The target is RNA polymerase sigma-70 factor from Pedobacter, possibly just one domain of it: MEYYEVYTDGELSQKLSQGDRKAYVTIYDRYYSLLYLYAFKKLGNREEAKDIIQEIFISLWEKHREITFDVSLSSYLYRSVRNRALNIFAHREVEKKYLDSLQDFLVQHHQSADYLVRENDIAELIAREIENLPPSMRKIFLLSRNEHLSYKQIAEALNISEETVRTQMKRALKTLRVKLGVFVYWFVFI

The starting design was a 63-residue minibinder: MDDEEIKIIMEKLQKKIDKLEKKLRKLQKNNPDDDFPPKTAILKIILIFLRFYLEIVKLELKA

This is the structural model for those sequences.
Amino acid sequence: MEYYEVYTDGELSQKLSQGDRKAYVTIYDRYYSLLYLYAFKKLGNREEAKDIIQEIFISLWEKHREITFDVSLSSYLYRSVRNRALNIFAHREVEKKYLDSLQDFLVQHHQSADYLVRENDIAELIAREIENLPPSMRKIFLLSRNEHLSYKQIAEALNISEETVRTQMKRALKTLRVKLGVFVYWFVFI
Amino acid sequence: MDDEEIKIIMEKLQKKIDKLEKKLRKLQKNNPDDDFPPKTAILKIILIFLRFYLEIVKLELKA
Repeated sequence: MEYYEVYTDGELSQKLSQGDRKAYVTIYDRYYSLLYLYAFKKLGNREEAKDIIQEIFISLWEKHREITFDVSLSSYLYRSVRNRALNIFAHREVEKKYLDSLQDFLVQHHQSADYLVRENDIAELIAREIENLPPSMRKIFLLSRNEHLSYKQIAEALNISEETVRTQMKRALKTLRVKLGVFVYWFVFI
Repeated sequence: MDDEEIKIIMEKLQKKIDKLEKKLRKLQKNNPDDDFPPKTAILKIILIFLRFYLEIVKLELKA
């Protein structure tokens, strides 16, 4: 546990680049608590802070022969924590913006005034957007989706042309895609 | 939108859904008794929208 306790960070870095496991353990023991505290101060979450430190040390070992420390070992480790914490923080902000937008939409539709969104609230939101389609589009959409009818079968059932079914279906799908796509778009970036 | 663009969107959506389903299963496995972890709730909501959006895109391809 205390293999190279008296060695400098420079000496440890050189030994680590040679695949020295004792140097790796010494670096871990020297820095774990300091890096954890730094990560925890940034994130406010014990499990996220632990995960970052584990990831950094896994990466340090995997890349030990490829890493050239242009700066000190200390600077490298703290920069690694900062960069990973910023990524977690950015993902939190995207998720928060998504939930805020969804909450605003649900409040506008009289679903809920609180910030706790449930799965059933989302299913009801989707059902309401389908119900908000103009009647002809809604009927064609539901016959295709729920009854699995072909456009020809829908045309026969409604006594309209196949081309009218296609046009109305395309408009229904576009309307639903536009209305719900703003919520889907954010997750391209998560 | 032509059929090729629709197929590309379908593939991207399916890959994203698959990734999120794996993430959700991993989170649920690690926290089986936690009824309201924010990450699982957010992932479930995202998956509901992505699955419906994929359904919409599949229906467009049939049109």

The site is a mostly helical surface in the target's C-terminal half, where hydrophobic side chains lie among charged ones. All structures and outcomes here were computed, and none has been confirmed by experiment. Each round mutated the parent, the best binder so far. At the outset that was the starting design, which the prediction could not place reliably on the target.

Round 1 changed isoleucine 42 to aspartate and lysine 44 to arginine, and the prediction was essentially unchanged. Neither new side chain, both on the binder's second helix, made a lasting contact with the target.

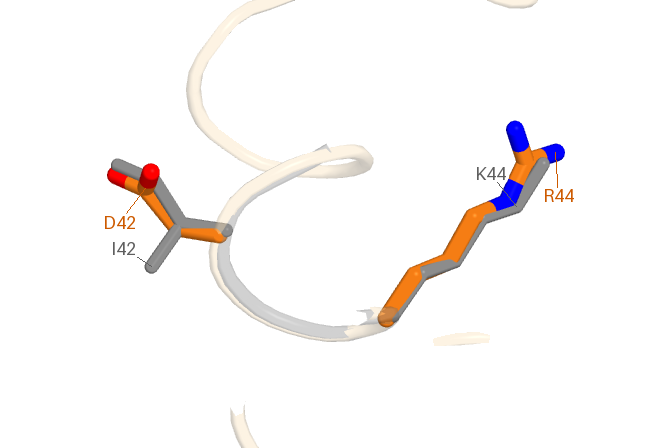
Binder Asp42 and Arg44 overlaid on the parent, with old side chains gray and new ones orange; target residues, blue in these close-ups, are too distant to appear. In every panel, a dashed line is a polar contact in that particular model; the text goes by what most predictions agree on, which may be fewer bonds.

In round 2, tyrosine 53 to alanine with glutamate 60 to valine gave a predicted loss. The second helix shed an aromatic ring and a charge, but with neither design reliably docked, no contact explains the result.

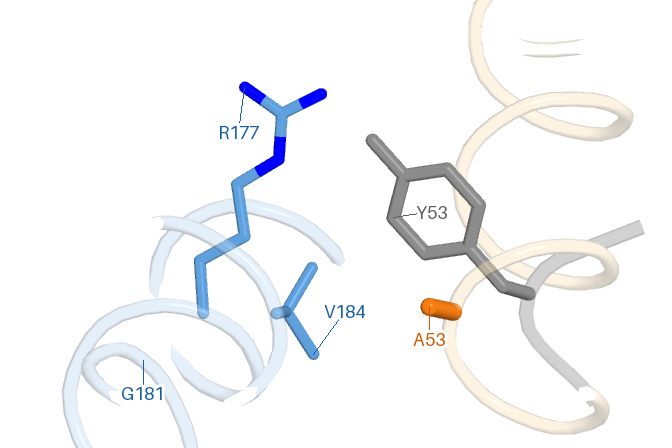
Tyrosine 53 to alanine, with target Arg177, Gly181 and Val184.

Round 3 tried lysine 44 to proline and glutamate 60 to leucine, which underperformed in silico. Placement remained uncertain. Proline lacks a backbone amide hydrogen and may have disturbed the second helix.

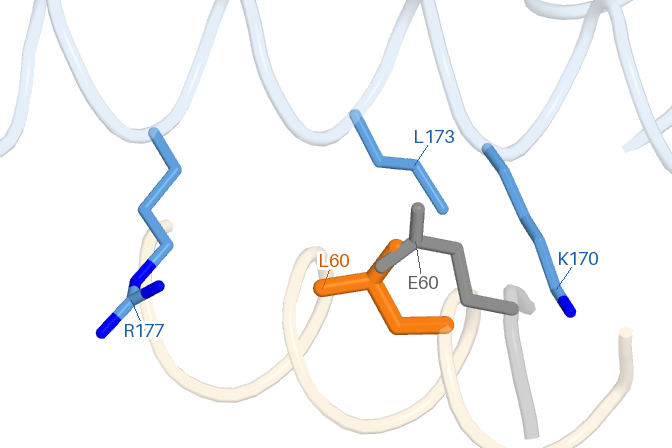
Glutamate 60 to leucine, with target Lys170, Leu173 and Arg177.

Leucine 13 to tyrosine and glutamate 60 to phenylalanine produced a predicted loss in round 4. Adding an aromatic ring to each helix still left the binder without a settled position.

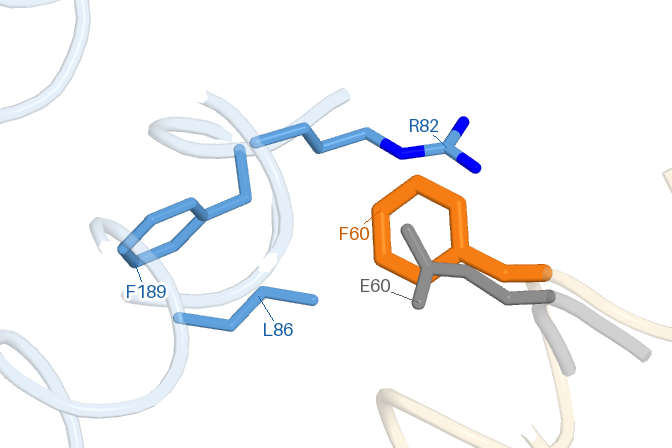
Glutamate 60 to phenylalanine, overlaid on the variant's pose, with target Arg82, Leu86 and Phe189.

Round 5 combined isoleucine 42 to aspartate with phenylalanine 49 to leucine, for a predicted gain. The binder now docked, with Leu49 against the target's Ile122, Phe183, Val184 and Phe187, while Asp42 only grazed target Tyr115. Leucine may fit this hydrophobic patch more easily than a rigid ring, though it was not tested alone. This design became the parent.

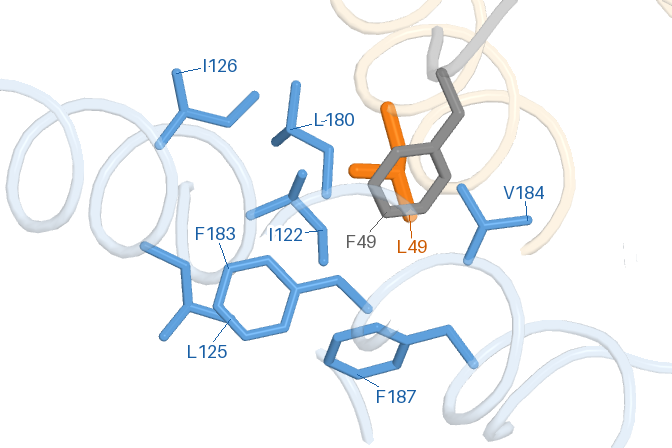
Phenylalanine 49 to leucine, with target Ile122, Phe183, Val184 and Phe187.

Round 6, lysine 12 to histidine plus tyrosine 53 to arginine, brought a large predicted loss. Lys12 had no stable partner, but Tyr53 had lain against the target's Arg177, Leu180 and Gly181. An arginine there would put like charges together, a possible reason the docking became unreliable.

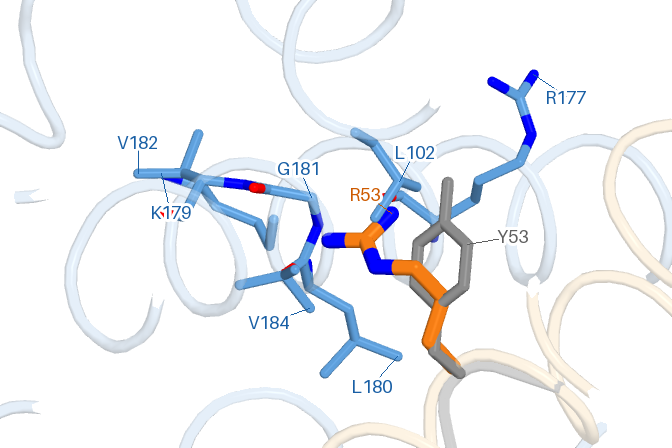
Tyrosine 53 to arginine, overlaid on the parent's pose, with target Arg177, Leu180 and Gly181.

With isoleucine 56 to lysine and alanine 63 to asparagine, round 7 underperformed badly in silico. Ile56 had nestled among the target's Phe141, Leu173, Leu176 and Arg177, and the terminal Ala63 had touched target Lys170. The variant had no clear pose, plausibly because burying a charge among hydrophobic residues is costly.

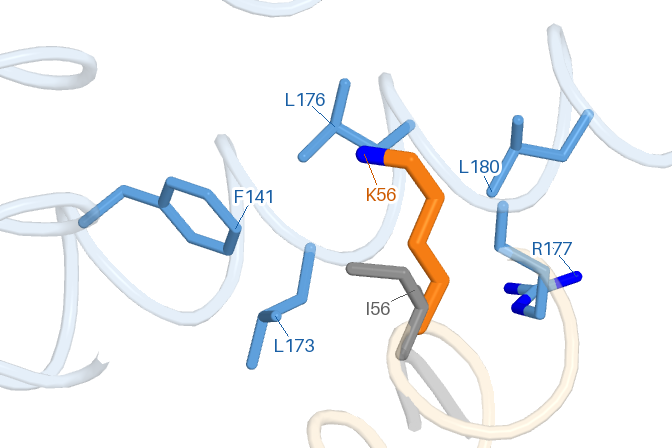
Isoleucine 56 to lysine, overlaid on the parent's pose, with target Phe141, Leu173, Leu176 and Arg177.

Round 8 changed lysine 16 to asparagine and lysine 23 to threonine, and the result was a predicted loss. Neither first-helix lysine had held a steady contact, so the interface does not explain why placement became uncertain. Both replacements are poorer helix formers, which might matter.

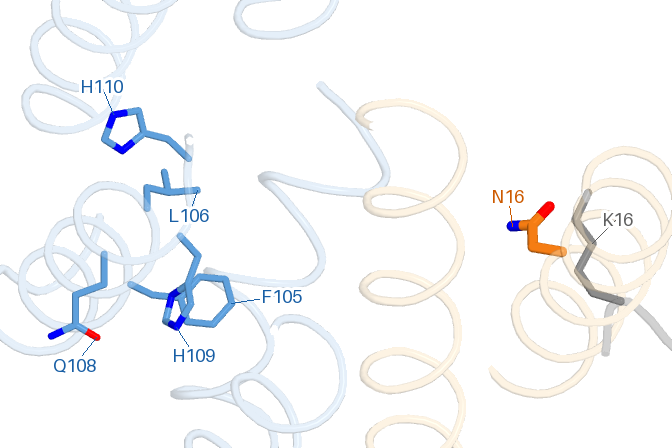
Lysine 16 to asparagine, with target Phe105, Leu106 and His109.

In round 9, leucine 13 to phenylalanine and glutamate 60 to isoleucine led to a steep predicted loss. Leu13 had no consistent target contact, whereas Glu60 had rested on target Leu173 and formed a salt bridge with target Arg177. Isoleucine cannot supply that charge pairing, which may be why the docking dissolved.

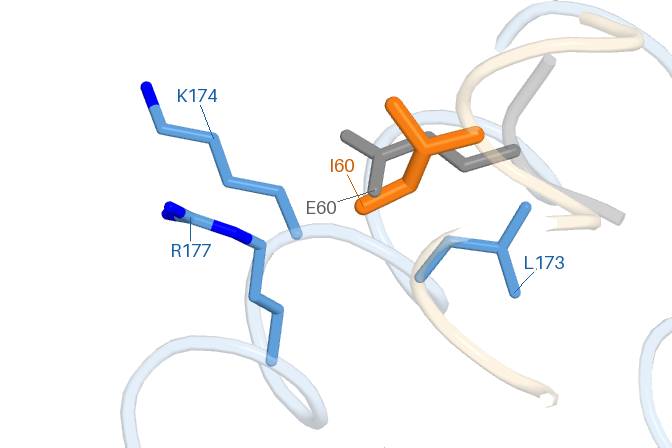
Glutamate 60 to isoleucine, with target Leu173, Lys174 and Arg177.

Aspartate 42 to glycine and leucine 49 to glutamine underperformed by a wide margin in silico in round 10. No dependable pose remained. Glutamine's polar amide probably suits Leu49's hydrophobic patch poorly, and glycine could also have loosened the helix.

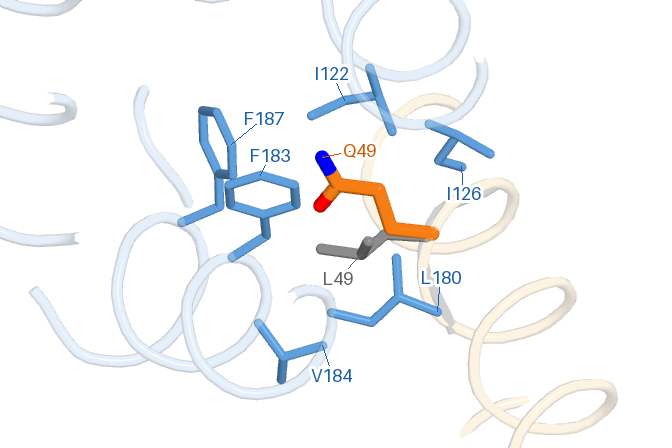
Leucine 49 to glutamine, overlaid on the parent's pose, with target Ile122, Phe183, Val184 and Phe187.

Round 11 paired isoleucine 46 to lysine with leucine 59 to methionine and strongly outperformed the parent in silico. Ile46 had lacked a regular partner, but Lys46 lay against the target's Phe187 and Val188, presumably using its hydrocarbon stem. Flexible Met59 kept leucine's contact with target Leu173 and also reached Phe141 and Met169.

The whole binder shifted, bringing its Lys44 and Ile48 onto target Glu119 and drawing its Leu49 and Leu50 off target Val184, so neither mutation can take sole credit. Both were carried forward.

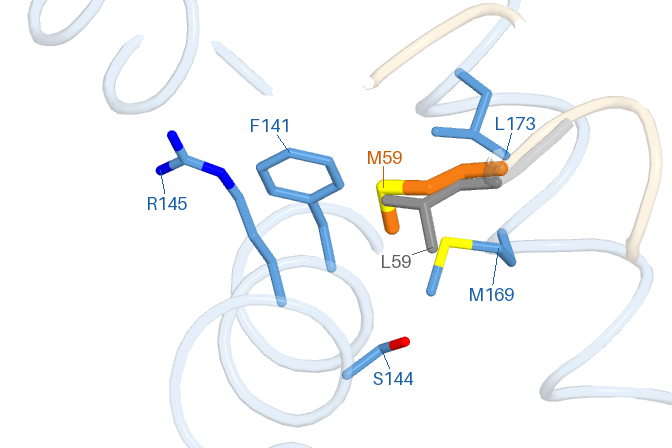
Leucine 59 to methionine, with target Phe141, Met169 and Leu173.

Round 12 tested tyrosine 53 to phenylalanine and glutamate 55 to arginine, with a large predicted loss. Glu55 had formed a salt bridge with target Arg145, so the swap probably turned attraction into repulsion. Tyr53, lying along target Arg177, Leu180, Gly181 and Val184, lost its hydroxyl. Either change could have unsettled the docking.

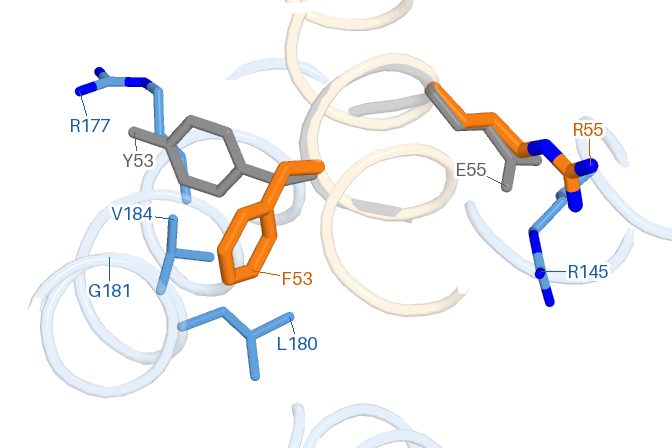
Tyrosine 53 to phenylalanine and glutamate 55 to arginine, overlaid on the parent's pose, with target Arg145, Arg177 and Gly181.

Leucine 49 to valine and tyrosine 53 to glutamine came in round 13 and underperformed severely in silico. The variant could not be placed reliably. Valine may be too short to reach the target's Ile122, Phe183 and Phe187, and glutamine lacks tyrosine's broad packing face.

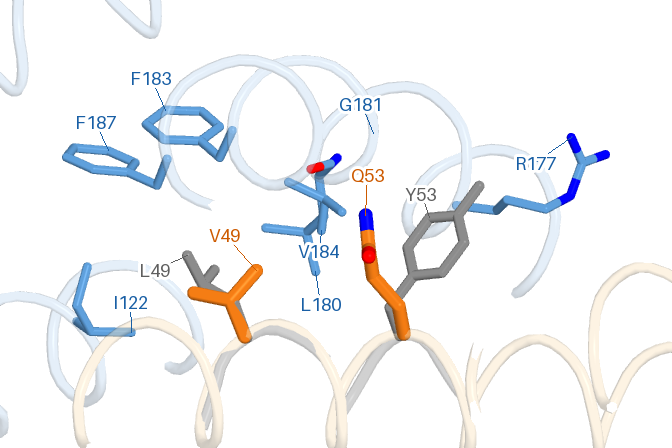
Leucine 49 to valine and tyrosine 53 to glutamine, overlaid on the parent's pose, with target Ile122, Arg177, Phe183 and Phe187.

In round 14, methionine 1 to phenylalanine with lysine 46 to tyrosine caused a heavy predicted loss. Yet Phe1, at the binder's tip, still touched target Arg177, and Tyr46 still met target Phe187 and Val188. The contacts leave this result unexplained.

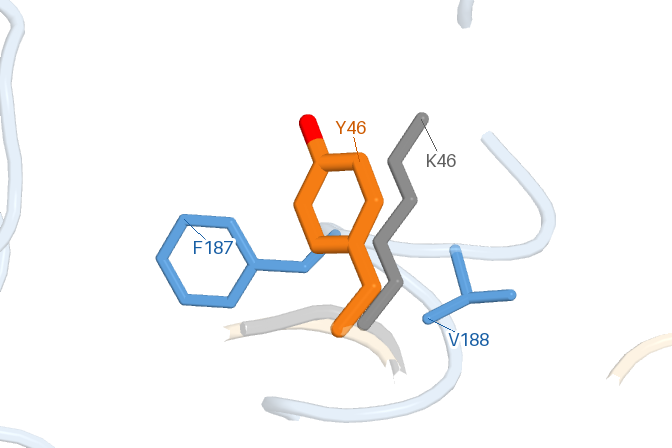
Lysine 46 to tyrosine, with target Phe187 and Val188.

Round 15 introduced lysine 19 to phenylalanine and alanine 63 to leucine, and outperformed the parent in silico. Position 19 had no steady contact before or after. Ala63 had touched only target Lys170, while the longer Leu63 also reached Tyr151, Met169 and Leu173, making it the likelier contributor.

Elsewhere, binder Asp42 gained a salt bridge with target Lys41, and binder Ile45 settled onto target Glu119 and Phe187. The binder's Lys16, Leu49 and Met59 let go of target Val188, Ile122 and Met169, respectively. This became the new parent.

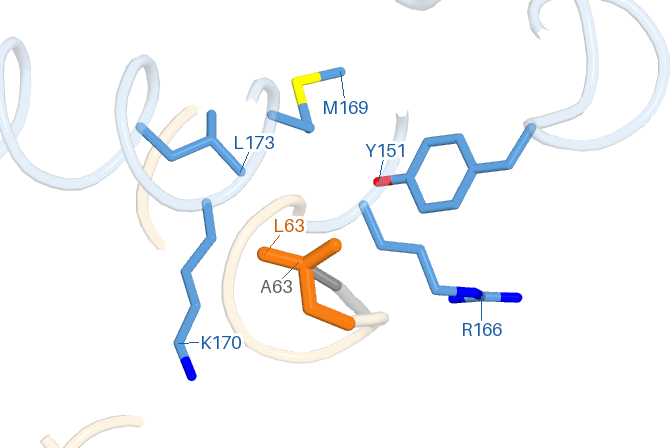
Alanine 63 to leucine, with target Tyr151, Met169, Lys170 and Leu173.

Round 16, isoleucine 45 to glycine and isoleucine 48 to leucine, left the prediction about level. Ile45 had covered the target's Val117 to Glu119, Ile122 and Phe187, whereas glycine only skimmed part of that surface. Leu48 kept target Ile122 and traded Glu119 for Ala123.

Binder Asp42 lost its salt bridge, and binder Tyr53 its hydrogen bond to the target's Arg177 backbone. New packing, including binder Leu13 on target Phe189 and Asp42 on target Leu116, may have compensated. The parent was retained.

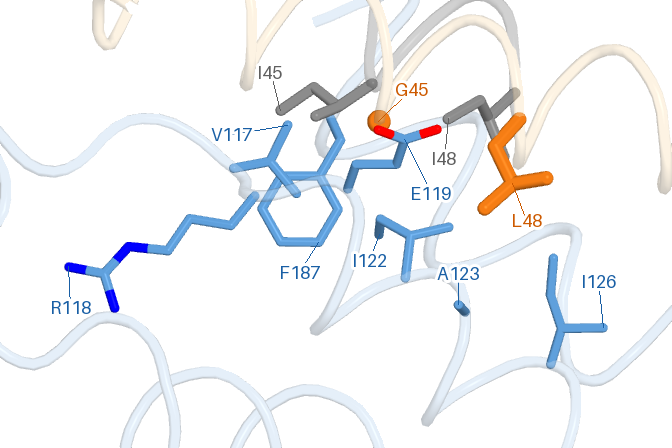
Isoleucine 45 to glycine and isoleucine 48 to leucine, with target Arg118, Glu119, Ile122 and Ala123.

The best design was the one from round 15, a large predicted gain over the start, with a confidently modelled interface. It carries Phe19, Asp42, Lys46, Leu49, Met59 and Leu63: MDDEEIKIIMEKLQKKIDFLEKKLRKLQKNNPDDDFPPKTADLKIKLILLRFYLEIVKMELKL

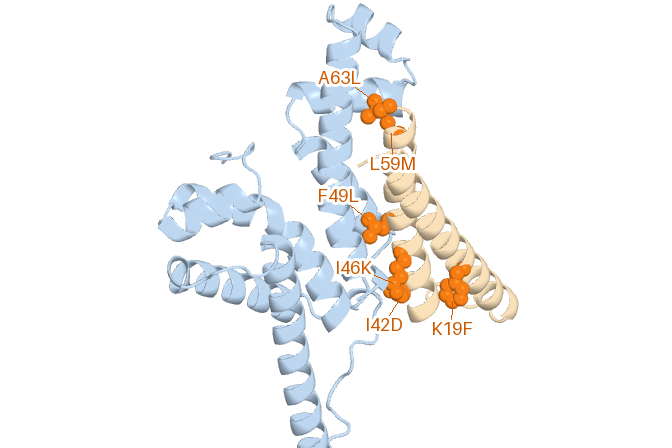
The final complex, with the target pale blue, the binder pale orange and the side chains that differ from the start as orange spheres.

The predictions favor a binder that lays a hydrophobic stripe of its second helix along this target. That means leucine at 49 against target Phe183, Val184 and Phe187, an aromatic at 52 against Ile126, Ile130 and Leu180, and tyrosine at 53 along Arg177 to Val184. Further on, they favor isoleucine at 56 and methionine at 59 against target Phe141 and Leu173, then leucine at 63 reaching Tyr151 and Met169. Beside the stripe, glutamates at 55 and 60 pair with target Arg145 and Arg177, and lysine at 46 rests on Val188.

The changes to avoid are polar or shorter side chains at 49, a charge at 56, replacing Tyr53 and removing either glutamate's negative charge. Positions 45 and 48 appear more forgiving. Because mutations came in pairs and position 52 was never varied, these preferences remain inferences from the modelled designs.